Mutations in a minibinder against a protein arginine phosphatase

The target is the low molecular weight protein arginine phosphatase from Clostridiaceae bacterium.

Target sequence: MKILFVCTGNTCRSYMAETLLKEYIRKAEESDLIPQNAIKVESAGLFVVEDTANKKAISVMEEEFGINTETHSARQITRKLIEDSDLILTMTNGHKRAILDTYPVYKGKIYTLLEYAFPEATVVDIQDPYRGDRQDYIESAVSINNAIKSMFYKLIEELEK

Starting binder sequence: MLKKALKEALEIALDIADKYGPEKVVVEIGEYRFIFYKMEEYYRIEAFSPDFPEPKLFYYPPN

Here is the predicted structure of the unmutated complex.
């Protein structure tokens, strides 16, 4: 199973989502809850103009979540990335619409993160922390983490099918 | 080069869209030609250059 997180720049929200889900997967692999390499996680951006993750996003992952991160390379989304992914999770409805308007054939595997994690929720957007302060990044990271924590059982159930 | 030109083109296109409200803005920077299409919740961007055979696609949602 391959999961793709998408935001605008691939330096903040989708980077943090990838980082957080990778840590949930790592722990589940260590406790034999899932097979090794059963779930792969990547991220991409719709408008990539920076090469690496934002320093505030890195700091929040390391200092607030205790996750040692690898160097991140920001990556422009492509049709092949979408095609090769089993599940695509966008940070906002605007991201989702941009992909679906261009590639409507893939509508069955594209959701916002919040609507996938919380099907009854009316709020479907993760706030953009870009140009914000550290607290803005923490708030986005916490929102992302809550959604990933909630949906993790859905991912495990999809593996068992 | 492309990333810097794209960033500059976006700033110009957003300024034009804010003042005049066109559905399509064309911006040329160096060898690059960018076409910005105003969609309902984002801009679709086509980047053209002699250096690549097909346009490259970018999407700028405001949020």
């Amino acid at each position: 199973m391959k999961i793709l997180f998408v935001c605008t720049g691939n330096t903040c929200r989708s980077y943090m989502a990838e980082t957080l889900l990778k840590e949930y997967i790592r722990k589940a692999e260590e406790s034999d809850l899932i097979p090794q390499n059963a779930i792969k996680v990547e991220s991409a951006g719709l408008f990539v103009v920076e090469d690496t993750a934002n320093k505030k996003a890195i700091s929040v992952m390391e200092e607030e979540f205790g996750i040692n991160t690898e160097t991140h390379s920001a990556r422009q989304i492509t049709r092949k990335l979408i095609e090769d992914s089993d599940l695509i999770l966008t940070m906002t409805n605007g991201h989702k619409r941009a992909i679906l308007d261009t590639y409507p054939v893939y509508k069955g595997k594209i959701y916002t993160l919040l609507e996938y994690a919380f099907p009854e929720a009316t709020v479907v957007d993760i706030q953009d922390p870009y140009r914000g302060d550290r607290q803005d990044y923490i708030e986005s990271a916490v929102s992302i983490n809550n959604a990933i924590k909630s949906m993790f059982y859905k991912l495990i159930e999809e593996l068992e099918k | 080069m492309l990333k810097k030109a794209l960033k500059e083109a976006l700033e110009i296109a957003l300024d034009i869209a804010d003042k005049y409200g066109p559905e399509k803005v064309v911006v040329e920077i160096g060898e690059y030609r960018f076409i910005f299409y105003k969609m309902e919740e984002y801009y679709r961007i086509e980047a053209f250059s002699p250096d690549f055979p097909e346009p490259k696609l970018f999407y700028y949602p405001p949020n």

All structures and binding outcomes here are computed predictions, with no experimental measurement behind them.

Variant 1. With Y to F at position 43, in strand 3, the binder's predicted hold on the target is essentially unchanged. Neither ring makes steady contact with the target, so removing the hydroxyl probably takes nothing from the interface. The starting design remains the incumbent.

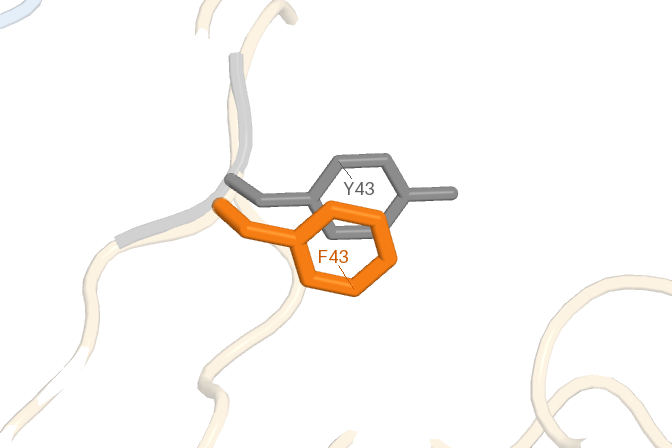
Y to F at binder position 43, with the old side chain gray and the new one orange; target residues, blue in the close-ups, are too distant to appear here. Here and below, any dashes link polar atoms that lie close in one sampled model; some don't hold up in repeat predictions, and the text doesn't count them.

Variant 2. For Y to D at position 60, in strand 4, the predicted affinity holds roughly steady. Y60 rests against target F47, whereas the short, charged aspartate finds no lasting partner, and binder L6 also loses touch with target V49. The tyrosine's contact apparently contributes little. The mutation is not kept.

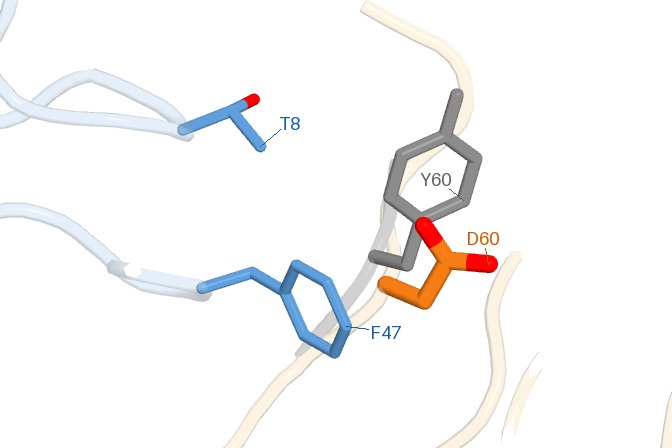
Y to D at binder position 60, with target T8 and F47.

Variant 3. Y to V at loop position 42, compared with the incumbent, produces much looser predicted binding. Y42 lies against A98 and D101 in a target helix and hydrogen bonds to D101. Valine is shorter and has no hydroxyl, which may be why the model cannot place this variant on the target with confidence. Y42 stays.

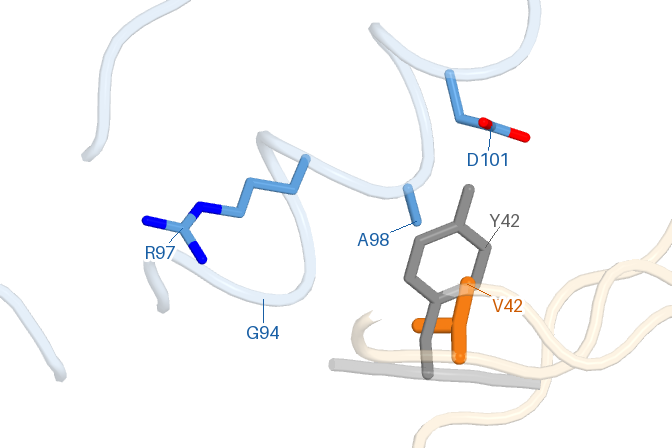
Y to V at binder position 42, with target G94, R97, A98 and D101.

Variant 4. With Y to W at position 60, the binder's modelled hold on the target is stronger. Tryptophan keeps the contact with target F47 and also reaches target T8. Since aspartate is tolerated here, the position seems to offer optional extra surface that a larger ring can cover. This variant becomes the incumbent.

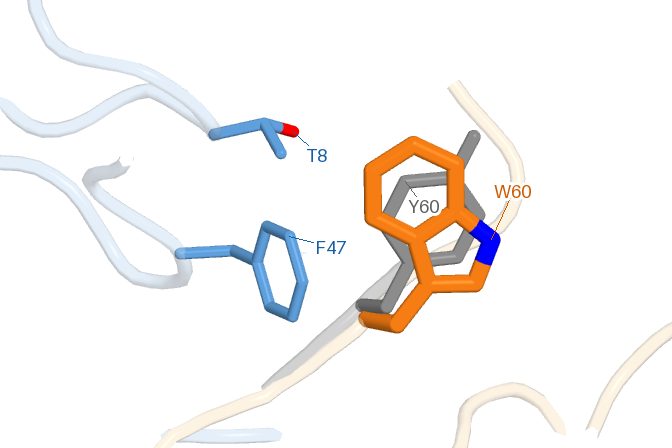
Y to W at binder position 60, with target T8 and F47.

Variant 5. For Y to L at position 42, the predicted affinity declines sharply. No reliable bound arrangement emerges. Leucine is longer than valine but still lacks the ring that lies against target A98 and D101 and the hydroxyl that bonds to D101, so hydrophobic bulk alone seems insufficient. The incumbent stands.

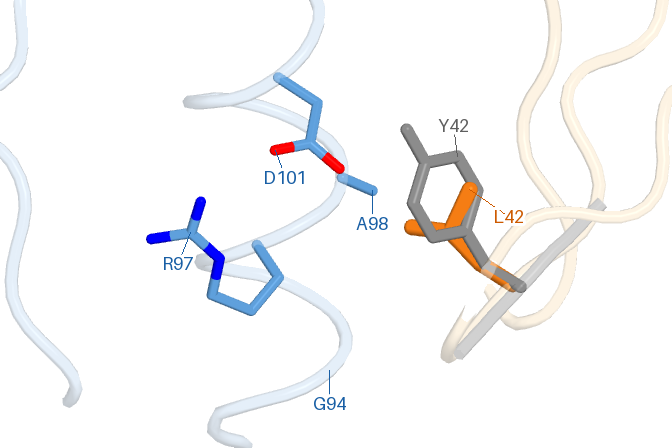
Y to L at binder position 42, overlaid on the earlier design's pose, with target G94, R97, A98 and D101.

Variant 6. L to V at position 10, in helix 1, gives looser predicted binding than the incumbent. Valine still touches target F47, but other contacts shift. Binder L6 loses target V49, W60 loses T8 and P61 loses H95, while binder P62 picks up target L46 and H95. A β-branched residue suits a helix less well than leucine and may subtly alter how the binder sits. L10 is retained.

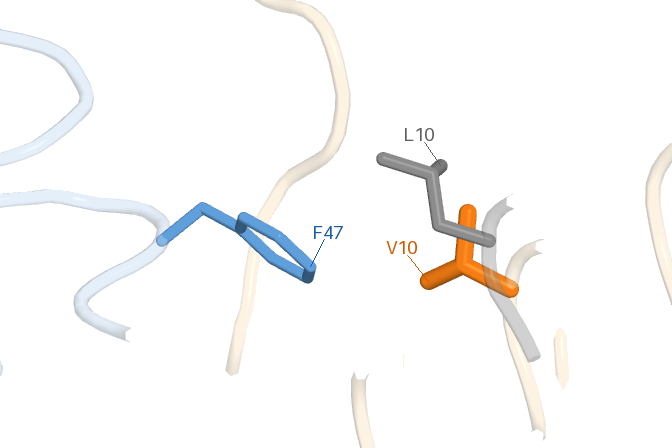
L to V at binder position 10, with target F47.

Variant 7. With L to N at position 10, the binder's computed hold on the target is about the same. Asparagine also contacts target F47, although binder F58 no longer does. Position 10 therefore need not be hydrophobic. Asparagine branches at the same carbon as leucine, so shape may matter, but the contacts do not settle why it fares better than valine. The incumbent is unchanged.

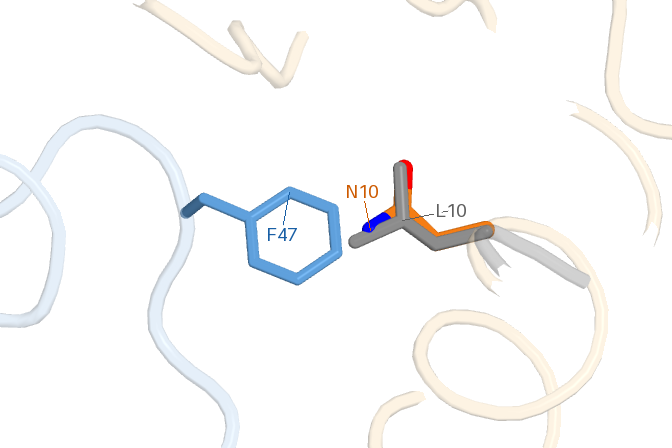
L to N at binder position 10, with target F47.

Variant 8. For K to F at position 3, in helix 1, the predicted affinity declines. K3 lies along target V49 and forms a salt bridge with target D51. Phenylalanine touches V49 and V48 but cannot pair with a charge, and the bridge from binder K7 to target E50 disappears too. Added nonpolar contact seems a poor trade for charge pairing with this acidic loop. K3 stays.

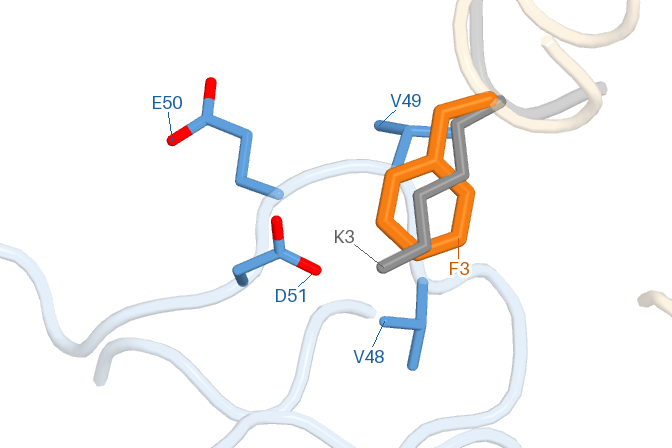
K to F at binder position 3, with target V48, V49, E50 and D51.

Variant 9. L to T at position 6, also in helix 1, produces looser predicted binding than the incumbent. L6 nestles against target F47 and V49, while the threonine variant has no dependable modelled position on the target. A shorter, polar, β-branched side chain probably fits this hydrophobic patch poorly. The mutation is dropped.

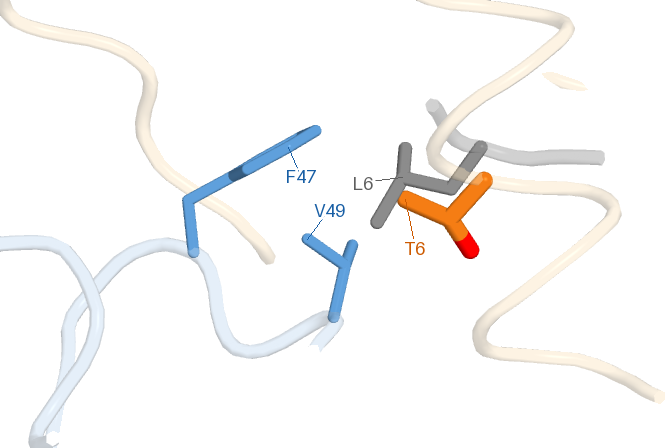
L to T at binder position 6, with target F47 and V49.

Variant 10. With Y to G at position 42, the binder's predicted hold on the target is far weaker. Glycine removes the side chain that meets target A98 and D101 and makes the loop more flexible, and the complex is again uncertain. Valine, leucine and glycine all point to a need for tyrosine's ring, its hydroxyl or both. Y42 is retained.

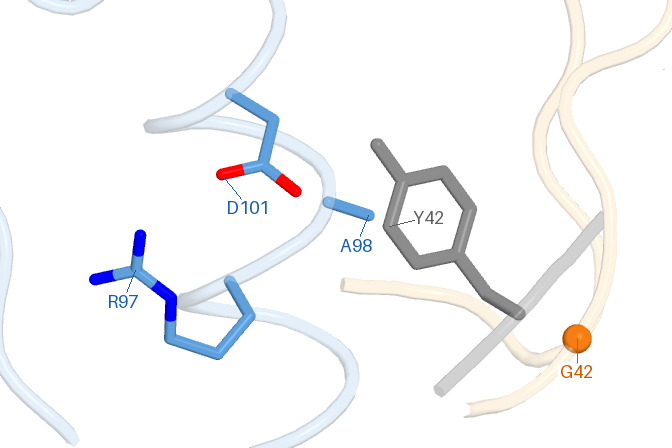
Y to G at binder position 42, overlaid on the earlier design's pose, with target R97, A98 and D101.

Variant 11. For F to H at position 58, in strand 4, the computed affinity falls steeply. F58 sits against target F47 and Q76, and with histidine the model settles on no trustworthy complex. The smaller, more polar ring is presumably a poor partner for F47, so aromatic character alone does not seem enough. The incumbent stands.

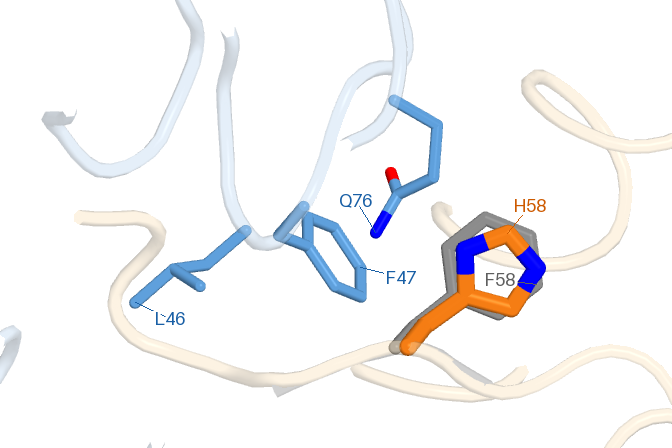
F to H at binder position 58, overlaid on the earlier design's pose, with target L46, F47 and Q76.

Variant 12. F to M at position 58, compared with the incumbent, produces looser predicted binding. Methionine keeps the contact with target Q76 but loses F47. The setback is milder than with histidine, suggesting that the site favors a nonpolar side chain, preferably a broad ring. The lost contact may not be the whole explanation, since variant 7 loses it without clear cost. F58 stays.

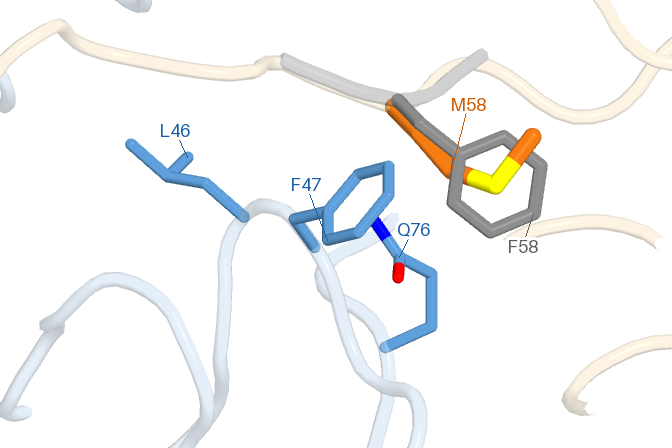
F to M at binder position 58, with target L46, F47 and Q76.

Variant 13. With Y to H at position 59, in strand 4, the binder's predicted hold on the target is stronger. Like tyrosine, histidine pairs its backbone with target L46, touches L46 and A98, and hydrogen bonds to T102, though it no longer packs closely against T102. Binder E41 gains a hydrogen bond to target N93, Y42 reaches R97 and P61 reaches G94. Meanwhile, binder L57 loses its backbone hydrogen bond to target Q76, and W60 loses T8. The smaller ring may let the binder settle closer to the target helix while preserving the bond to T102. This variant becomes the incumbent, carrying H59 and W60.

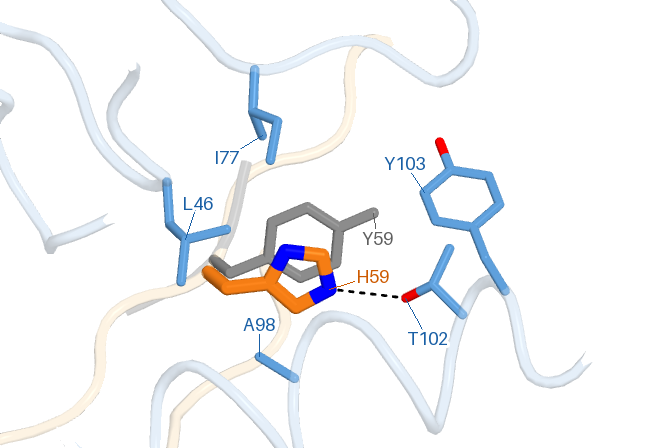
Y to H at binder position 59, with target L46, I77, A98, T102 and Y103.

Variant 14. For P to V at position 61, in the loop after strand 4, the predicted affinity improves greatly. P61 touches target T8, L46, G94 and H95. Valine keeps G94 and H95, gives up L46 and now meets T8 through a backbone hydrogen bond, while binder E41 gains contact with target G94. Proline has no backbone NH to donate, so freeing that group is a plausible source of the gain. V61 joins H59 and W60 in the new incumbent.

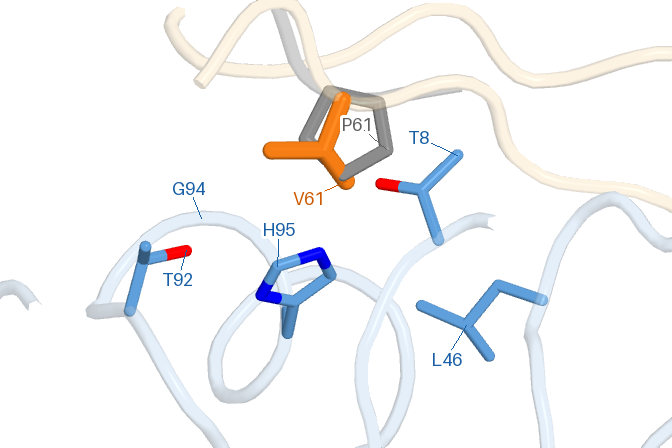
P to V at binder position 61, with target T8, L46, T92, G94 and H95.

Variant 15. H to I at position 59 gives much looser predicted binding than the incumbent. Isoleucine preserves the backbone pairing with target L46 and the contacts with L46 and A98, but cannot hydrogen bond to T102. Binder V61 also loses its bond to target T8, and binder N63 shifts from target R13 and Q127 toward D128. Both tyrosine and histidine offer T102 a polar ring, and its absence may unsettle the adjoining tail. H59 stays.

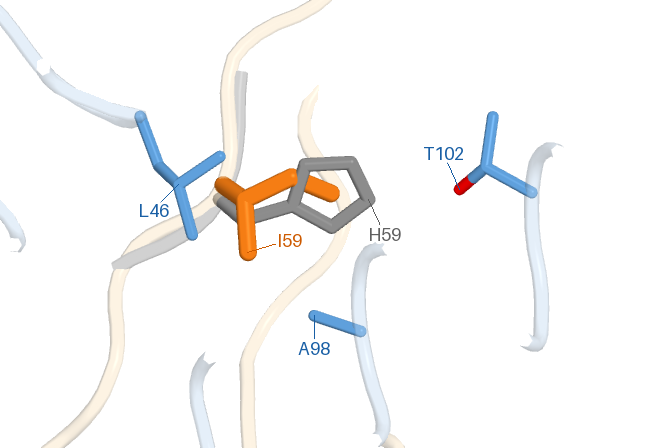
H to I at binder position 59, with target L46, A98 and T102.

Variant 16. With K to N at position 7, in helix 1, the binder's modelled hold on the target is about the same. Asparagine maintains the contact with target V49 but gives up the salt bridge to E50. That bridge seems dispensable alone, which hints that the cost in variant 8 comes from changing K3 itself or from losing both charge pairs together. The mutation is not kept.

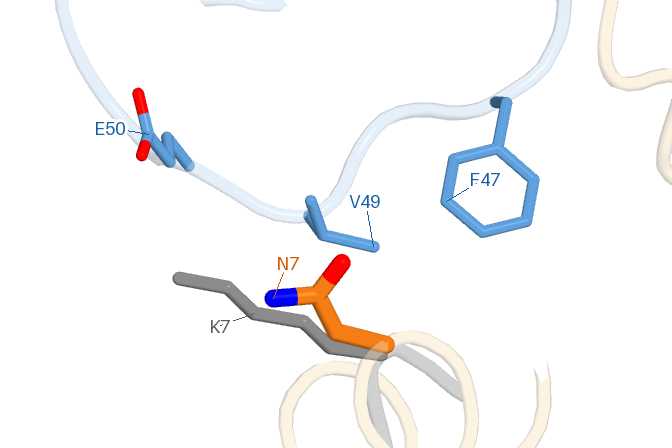
K to N at binder position 7, with target F47, V49 and E50.

Variant 17. For L to W at position 6, the predicted affinity drops sharply. The model offers no convincing placement on the target. Tryptophan is probably too bulky for the space leucine occupies against target F47 and V49. Together with the threonine result, this suggests a site that needs a medium-sized hydrophobic side chain. L6 is retained.

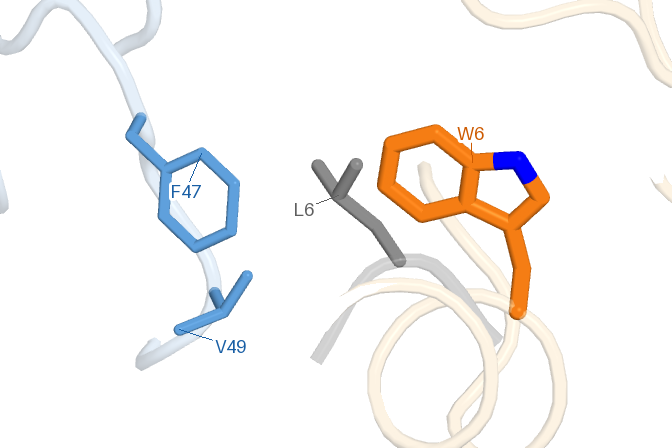
L to W at binder position 6, overlaid on the earlier design's pose, with target F47 and V49.

The best design overall is variant 14, which carries Y to H at position 59, Y to W at position 60 and P to V at position 61. Its predicted binding is far stronger than that of the starting design, and its interface is modelled with confidence.

Final binder sequence: MLKKALKEALEIALDIADKYGPEKVVVEIGEYRFIFYKMEEYYRIEAFSPDFPEPKLFHWVPN

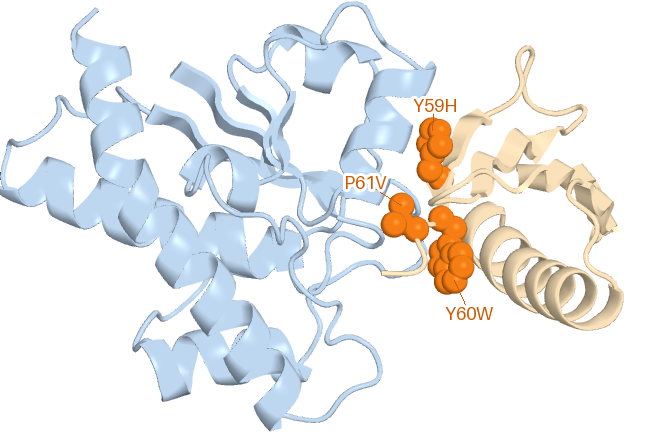
The whole final complex, with the target pale blue, the binder pale orange and the side chains that differ from the start as orange spheres.

The predictions favor a binder that surrounds target F47 and V49 with well-fitted nonpolar side chains. Binder position 6 does best with leucine and position 58 with phenylalanine. Tryptophan helps at 60, although its contact with target T8 does not survive into the final design. Position 10 accepts leucine or asparagine, and lysine at 3 suits target D51.

Along the target helix bearing A98, the predictions favor rings that can hydrogen bond: tyrosine at binder position 42 for target D101, and histidine at 59 for target T102. Backbone bonds appear to matter too, with position 59 pairing with target L46 and valine at 61 bonding to target T8.

The choices to avoid, on these predictions, are small or aliphatic residues at 42, isoleucine at 59, proline at 61, histidine or methionine at 58, threonine or tryptophan at 6, valine at 10 and phenylalanine at 3. Binder positions 7 and 43 each tolerate the one mutation tried there.